The target is an HTH lysR-type domain-containing protein from Clostridia, possibly a single domain of it.

Target sequence: MYNLKYKIWLDNDGKVFGQGPYELLVRVKEKGSLSEAAKSMDMSYNKAFNLIKNIEGRLGFSLIKSKTGGVGGGFSLLTDDAENLLQTYAKFYKECEEALNNIFNKYFT

Starting nanobody, numbered sequentially rather than by an antibody scheme: EVQLVESGGGLVQAGESLRLSCAASGSLFIISQMGWYRQPPGKQREGVAAININNNTNYAESVKGRFAISKANAKNTVYLQMNSLRPEDTAVYYCKVQRFNTDYWGQGTQVTVSS

Modelled complex:
Amino acid sequence: MYNLKYKIWLDNDGKVFGQGPYELLVRVKEKGSLSEAAKSMDMSYNKAFNLIKNIEGRLGFSLIKSKTGGVGGGFSLLTDDAENLLQTYAKFYKECEEALNNIFNKYFT
Amino acid sequence: EVQLVESGGGLVQAGESLRLSCAASGSLFIISQMGWYRQPPGKQREGVAAININNNTNYAESVKGRFAISKANAKNTVYLQMNSLRPEDTAVYYCKVQRFNTDYWGQGTQVTVSS
Repeated sequence: MYNLKYKIWLDNDGKVFGQGPYELLVRVKEKGSLSEAAKSMDMSYNKAFNLIKNIEGRLGFSLIKSKTGGVGGGFSLLTDDAENLLQTYAKFYKECEEALNNIFNKYFT
Repeated sequence: EVQLVESGGGLVQAGESLRLSCAASGSLFIISQMGWYRQPPGKQREGVAAININNNTNYAESVKGRFAISKANAKNTVYLQMNSLRPEDTAVYYCKVQRFNTDYWGQGTQVTVSS
């Protein structure tokens, strides 16, 4: 029994967006915290922060609105642009997956 | 984080049926594949059934015609209907969910089929 696996990302002179950043932002939305989202992916806060800042620089818009808080850190929310990007990427990925699974089933089932 | 909870296992007699469920929690609007694996006593884990985003199903030869996989997308749940159970179907059954290229596994549920 074979399983289909693949990676797809958006590139513009370097990786702009893909499944990793997508997953991180989804978890920020769920947890309200970049720190907790990163922790859930076994990723340091600094690594997650730098990943987001690098991507924002390549995109030309912000993905996260952060507020500093007391003990335990601040809160993180997605920008409207990030929400739109997540929605668009999810639709794109699902269409790619449907097409690839159709091809996969022709040859390996 | 994706968490998987299997249920529906137990002790049954040969020829009887069981229905396994696996509920996935967390944000899951991209799930590439869901499936069931089993580990018989003293043997390696083996694939049983899988269902992809297009609802294409795939089965191990040993269970074809007896087992049926299905899913309820609104509940993020995959089911395994196991009919005409045999003693050799005795195993720990594991749920697997693939999100992108990452596989998530349940803790397993015991199915025991007595003669």

All structures and binding changes here are computed, and none has been checked by measurement.

## Design 1: Positions 26 and 98

The binder takes Gly26→Gln in CDR1 and Gln98→Arg in CDR3. Gly26 grazes the target's Glu30, while Gln98 hydrogen-bonds to its Leu4 backbone and rests against its Lys5. Does this improve predicted binding?

No, it is a large regression, with no reliable bound structure. Arginine may be repelled by Lys5, though either mutation could be responsible.

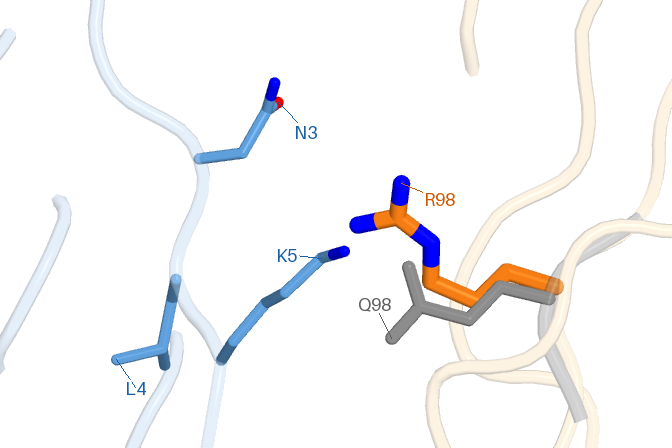
Gln98→Arg near target Asn3, Leu4 and Lys5, with the old side chain gray, the new one orange and target residues blue. The close-ups each come from a single predicted structure, whose polar contacts are dashed; only those that persist from model to model count as bonds in the text.

## Design 2: Position 100

Phe100→Val changes a CDR3 residue nestled among the target's Gln19, Tyr22, Tyr89 and Tyr93. Does the binder become less sticky in the model?

Yes, much less, and its placement becomes uncertain. Valine is hydrophobic but probably too short to reach into this tyrosine-lined site.

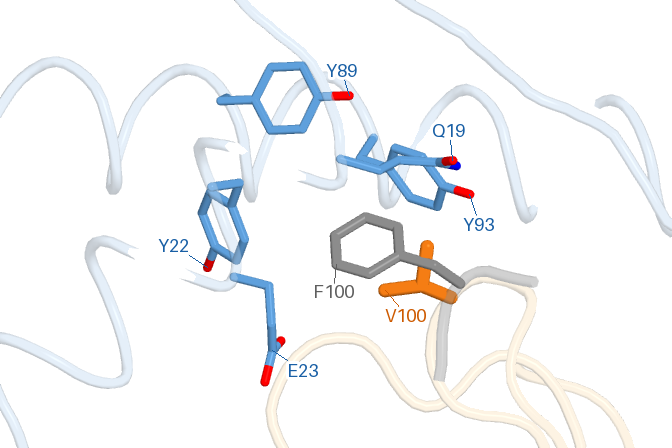
Phe100→Val with target Gln19, Tyr22, Tyr89 and Tyr93.

## Design 3: Positions 54 and 99

Asn54→Asp in CDR2 comes with Arg99→Val in CDR3. Asn54 hydrogen-bonds to the target's Glu98 backbone and Asn102, and Arg99 forms a salt bridge with its Glu23. Is predicted binding impaired?

Yes, severely, and no convincing complex emerges. Aspartate cannot donate asparagine's side-chain hydrogen bonds, and valine cannot form a salt bridge. Either loss could matter.

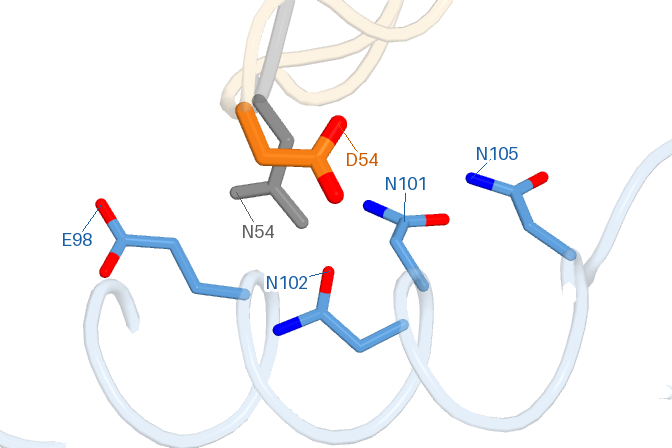
Asn54→Asp with target Glu98, Asn101, Asn102 and Asn105.

## Design 4: Positions 26, 52 and 53

The mutations are Gly26→His, Asn52→His and Ile53→His. Gly26 skims the target's Glu30. In CDR2, Asn52 hydrogen-bonds to the target's Asn101, and Ile53 lies against its Lys94, Glu97 and Glu98. Is this a predicted upgrade?

No, a steep downgrade, without a dependable docking. Neighboring histidine rings may fit poorly against the target helix, but no mutation can be singled out.

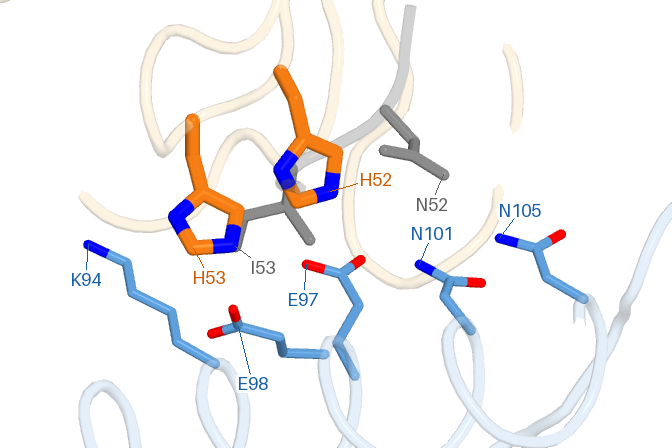
Ile53→His and Asn52→His with target Lys94, Glu97, Glu98 and Asn101.

## Design 5: Position 52

Asn52→Asp puts a negative charge on the residue that hydrogen-bonds to the target's Asn101. Does the model show an improvement?

Yes, and this becomes the working design. Asp52 still touches Asn101, without the hydrogen bond. Binder Asn56 switches its hydrogen bond from target Asn105 to Asn102, and binder Asn58 reaches target Thr109. Elsewhere, binder Ile30 leaves target Tyr22 and binder Gln33 loses its bond to target Asn3. CDR2 may be better seated, though these exchanges do not clearly explain the gain.

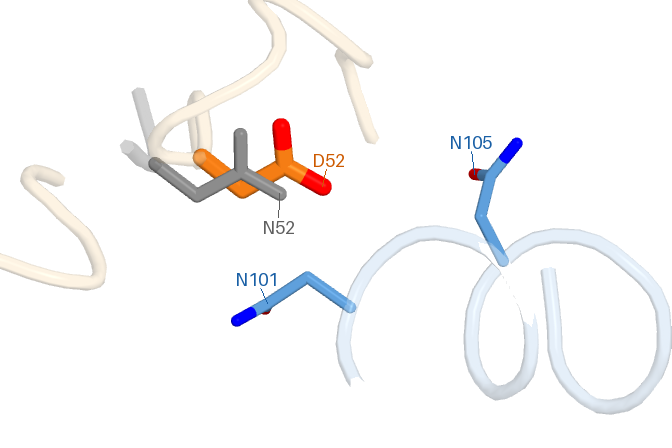
Asn52→Asp with target Asn101 and Asn105.

## Design 6: Position 32

Ser32→Glu replaces a small CDR1 residue that hydrogen-bonds to the target's Glu97. Is the binder expected to be less sticky?

Yes, far less, and the model cannot place it with confidence. The longer side chain probably crowds the site while bringing like charges together.

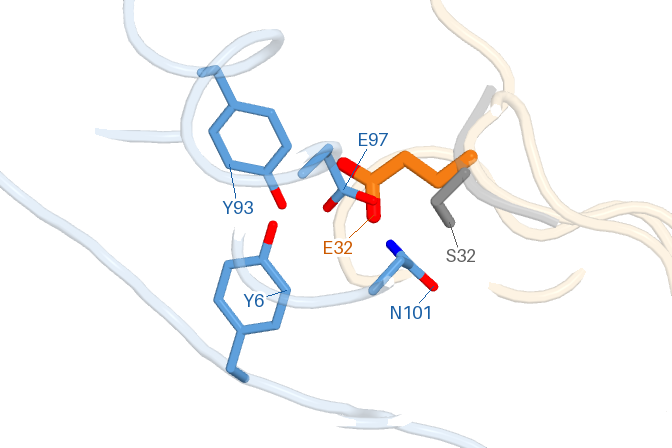
Ser32→Glu, overlaid on the earlier design's pose, with target Tyr6, Tyr93, Glu97 and Asn101.

## Design 7: Positions 59, 96 and 100

This design combines Tyr59→Ala, Lys96→Gln and Phe100→Arg. Tyr59 in CDR2 has no lasting target contact, Lys96 in CDR3 brushes the target's Asn3, and Phe100 sits against its Gln19, Tyr22 and Tyr93. Is binding impaired in the prediction?

Yes, it is impaired. Ala59 and Gln96 make only glancing contacts. Arg100 keeps both tyrosines and pairs with target Glu23, but leaves Gln19. A charge may be costly among these rings, although the other mutations could contribute.

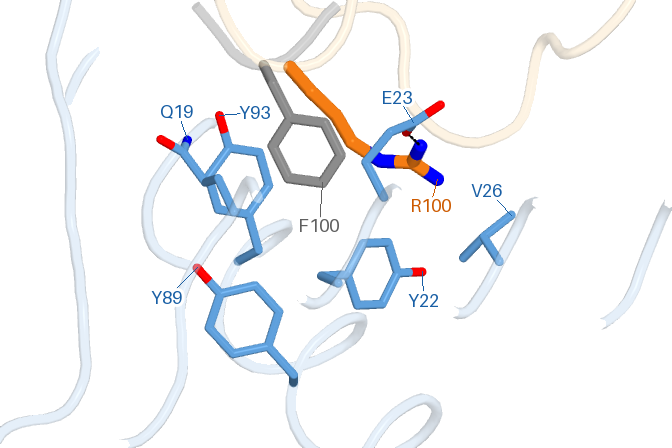
Phe100→Arg with target Gln19, Tyr22, Glu23 and Tyr93.

## Design 8: Position 98

Gln98→Asp alters the residue that hydrogen-bonds to the target's Leu4 backbone beside Lys5. Is it an upgrade in the model?

No, a downgrade. Asp98 forms a salt bridge with Lys5 but gives up the backbone bond. Binder Asp103 already pairs with that lysine, so the new bridge probably adds too little to cover the loss.

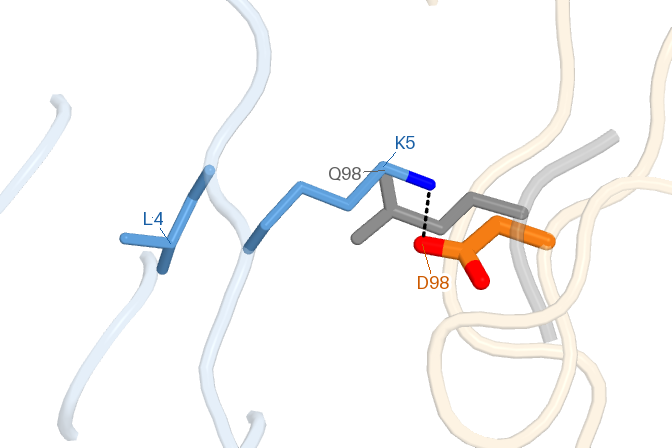
Gln98→Asp with target Leu4 and Lys5.

## Design 9: Position 32

Ser32→Ile puts a hydrophobic side chain where serine hydrogen-bonds to the target's Glu97. Does predicted binding improve?

No, it regresses sharply, leaving no trustworthy binding mode. Since both glutamate and isoleucine do badly here, size seems to matter regardless of charge.

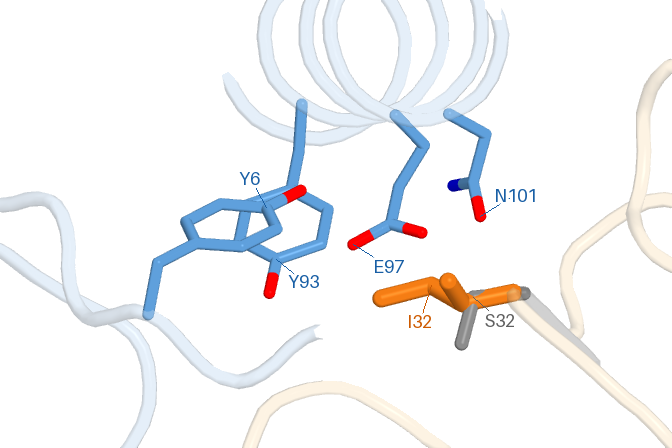
Ser32→Ile, overlaid on the earlier design's pose, with target Tyr6, Tyr93, Glu97 and Asn101.

## Design 10: Positions 53, 54 and 102

Ile53→His, Asn54→Tyr and Thr102→His arrive together. Ile53 leans on the target's Glu97 and Glu98, Asn54 hydrogen-bonds to its Glu98 backbone and Asn102, and Thr102 in CDR3 has no regular partner. Does the modelled binder become less sticky?

Yes, by a wide margin, and the complex is poorly defined. Rings at the CDR2 tip may disturb its fit and hydrogen bonds, but the mutations' effects cannot be separated.

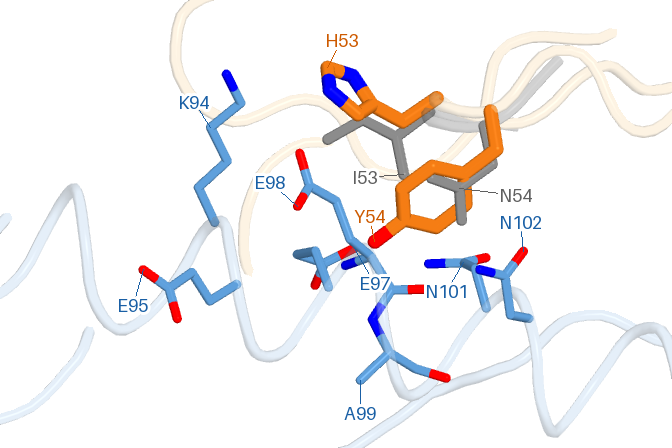
Asn54→Tyr and Ile53→His, overlaid on the earlier design's pose, with target Lys94, Glu97, Glu98 and Asn102.

## Design 11: Positions 27, 52 and 59

The mutations are Ser27→Thr, Asp52→Ser and Tyr59→Gly. Ser27 in CDR1 hydrogen-bonds to the target's Glu30, Asp52 touches its Asn101, and Tyr59 makes no steady contact. Is computed binding impaired?

Yes, heavily, with no settled placement. Serine may lack the reach for Asn101, or glycine at 59 may loosen the nanobody's fold. The cause is unresolved.

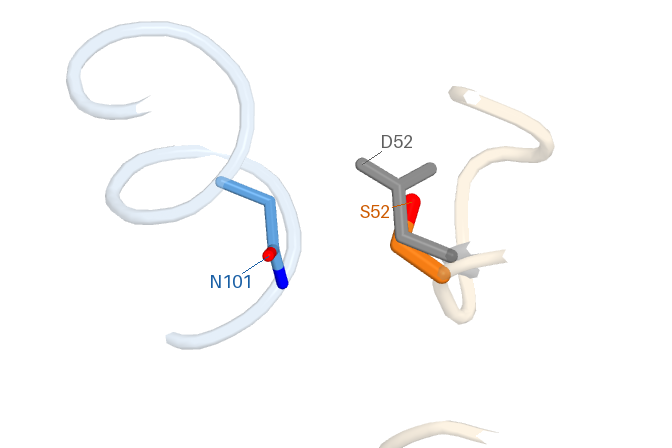
Asp52→Ser with target Asn101.

## Design 12: Position 52

Asp52→Gly removes the side chain resting on the target's Asn101. Is this expected to be an upgrade?

No, a major downgrade, and no credible complex forms. This lone mutation suggests that a side chain here is needed to support the contact or shape CDR2.

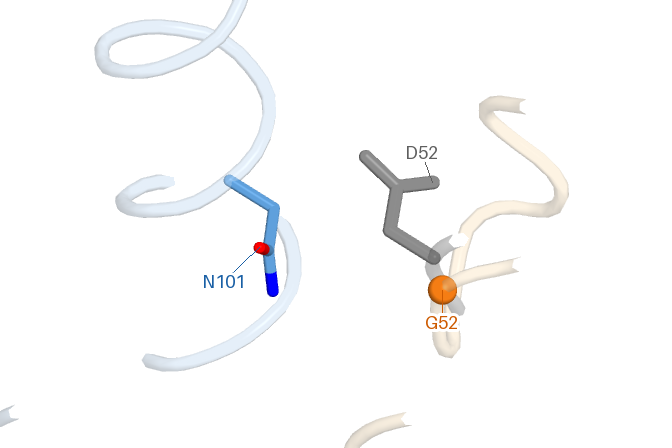
Asp52→Gly with target Asn101.

## Design 13: Positions 30 and 100

Ile30→Leu in CDR1 accompanies Phe100→Met. Ile30 touches the target's Ala90 and Tyr93, and Phe100 its Gln19, Tyr22 and Tyr93. Does the pair improve predicted binding?

Yes, and both mutations join the working design. Leu30 keeps Ala90 and trades Tyr93 for Tyr22 and Lys94. Met100 retains phenylalanine's partners and adds a hydrogen bond from its backbone to Gln19. Methionine is longer than valine and, unlike arginine, uncharged, which may suit this site. Either mutation could supply the gain.

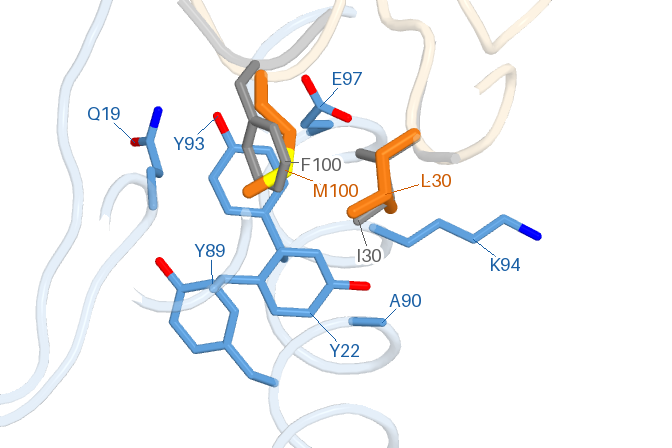
Phe100→Met and Ile30→Leu with target Gln19, Tyr22, Ala90, Tyr93 and Lys94.

## Design 14: Positions 58 and 103

Asn58→Gln in CDR2 comes with Asp103→Tyr in CDR3. Asn58 contacts the target's Met1 and Thr109, and Asp103 forms a salt bridge with its Lys5. Does the binder lose stickiness in the prediction?

Yes, a great deal, and its position is no longer well determined. Losing the salt bridge is a plausible cause, though the longer glutamine may also fit badly.

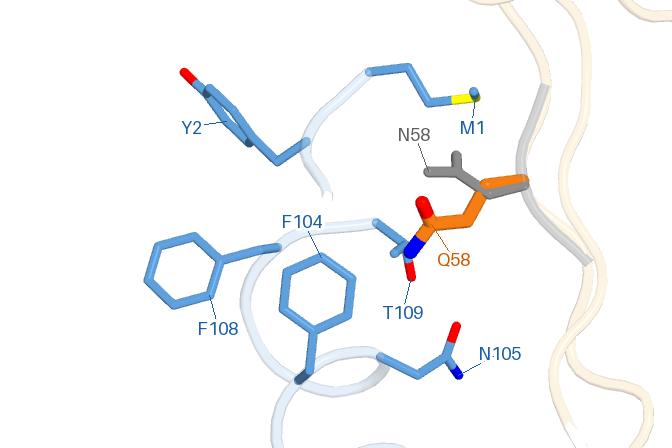
Asn58→Gln, overlaid on the earlier design's pose, with target Met1, Asn105 and Thr109.

## Design 15: Positions 27, 29 and 56

This design makes Ser27→Arg and Phe29→Asp in CDR1, and Asn56→Val in CDR2. Ser27 hydrogen-bonds to the target's Glu30, and Phe29 covers its Tyr22 and Val26. Asn56 hydrogen-bonds to the target's Asn102 and touches its Asn105. Is predicted binding impaired?

Not at all; it is enhanced, and the working design takes all three mutations. Binder Arg27 forms a salt bridge with Glu30, despite lying near the target's own Arg27. Asp29 only skims Tyr22, Val56 stays against Asn105, and binder Asp52 gains a hydrogen bond to Asn105. The new bridge and bond may outweigh the lost contacts, but no mutation earns the credit alone.

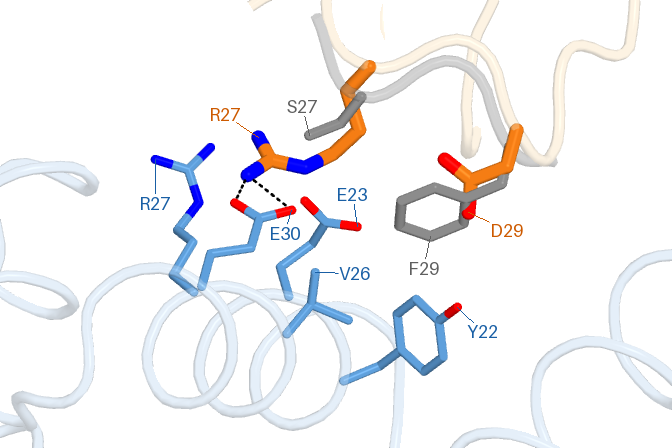
Ser27→Arg and Phe29→Asp with target Tyr22, Val26, Arg27 and Glu30.

## Design 16: Position 32

Ser32→Glu returns in the current working design, where serine only lightly touches the target's Tyr6, Glu97 and Asn101. Is it a predicted upgrade here?

No, a large downgrade. Glu32 hydrogen-bonds to target Tyr6 and Tyr93 but presses against Glu97, and binder Ile53 loses its contact with Glu97. Crowding beside an acidic residue probably costs more than the new bonds return.

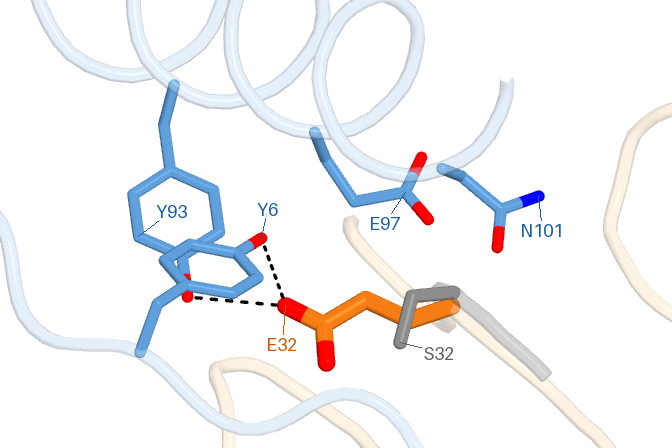
Ser32→Glu with target Tyr6, Tyr93, Glu97 and Asn101.

## Design 17: Positions 32 and 101

The binder takes Ser32→Lys and Asn101→Gln. Ser32 brushes the target's Tyr6, Glu97 and Asn101. The binder's own Asn101, in CDR3, touches target Lys5 and hydrogen-bonds to the target's Tyr6 backbone. Does the model show an improvement?

No, a regression. Gln101 keeps the backbone bond but leaves Lys5. Lys32 lies against Tyr6 and Glu97 and bonds to the target's Leu4 backbone, while binder Gln98 loses its bond there. Lysine may simply displace an existing partner, though Gln101 could share the blame.

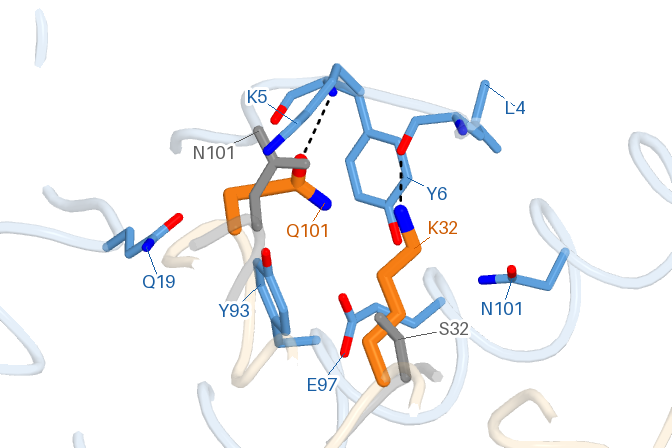
Asn101→Gln and Ser32→Lys with target Leu4, Lys5, Tyr6 and Glu97.

## Design 18: Positions 27, 32 and 50

Arg27→Leu, Ser32→Asp and Ala50→Tyr are combined. Binder Arg27 pairs with the target's Glu30, Ser32 sits lightly by its Glu97, and Ala50 in CDR2 grazes its Met1. Is the binder predicted to be less sticky?

Yes, less sticky. Leu27 touches target Val26, Arg27 and Glu30, and Tyr50 contacts target Met1 and bonds to its Tyr2 backbone. However, the Glu30 salt bridge is gone, Asp32 faces the like-charged Glu97, and binder Gln98 loses its bond to target Leu4. Together these costs may outweigh the added packing.

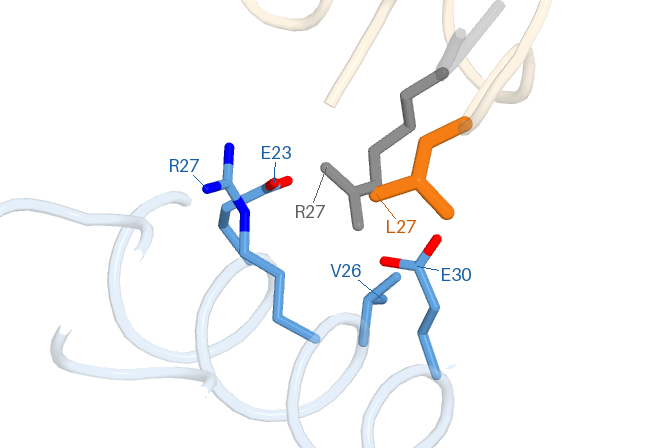
Arg27→Leu with target Glu23, Val26, Arg27 and Glu30.

## What the predictions favor

The best design overall is design 15, carrying Ser27→Arg, Phe29→Asp, Ile30→Leu, Asn52→Asp, Asn56→Val and Phe100→Met. It is predicted to bind far better than the start, with a confidently modelled interface.

Final sequence: EVQLVESGGGLVQAGESLRLSCAASGRLDLISQMGWYRQPPGKQREGVAAIDINNVTNYAESVKGRFAISKANAKNTVYLQMNSLRPEDTAVYYCKVQRMNTDYWGQGTQVTVSS

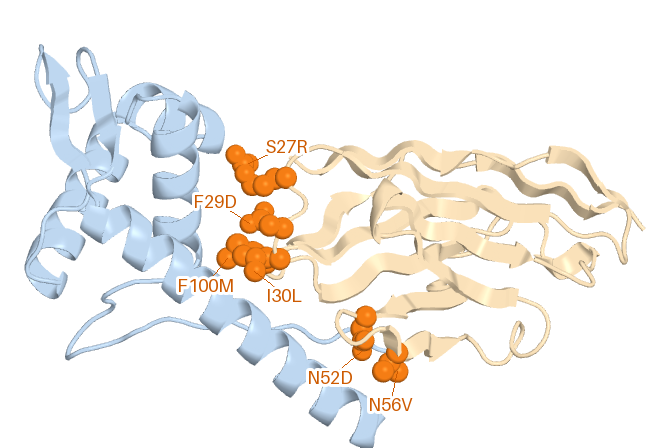
The whole final complex, with the target pale blue, the binder pale orange and side chains that differ from the start as orange spheres.

Around the target's Tyr22 and Tyr93, the predictions favor hydrophobic side chains with enough reach: methionine at binder position 100 and leucine at 30, which were tested together. Along the target helix from Glu97 to Asn105, they favor a compact CDR2, with Asp52 holding a polar contact, Ile53 and Val56 providing packing, and Asn54 hydrogen-bonding.

At the target's N-terminus, the favored design bonds to the backbone through binder Gln98 and Asn101. It also pairs opposite charges, setting binder Arg27, Arg99 and Asp103 against target Glu30, Glu23 and Lys5, though none of these bridges was tested alone.

The predictions argue against enlarging binder Ser32, stripping the side chain from 52, shortening 100 to valine, or trading Gln98's backbone bond for a salt bridge. Rings at 52 to 54 also look unfavorable, although they appeared only alongside other mutations.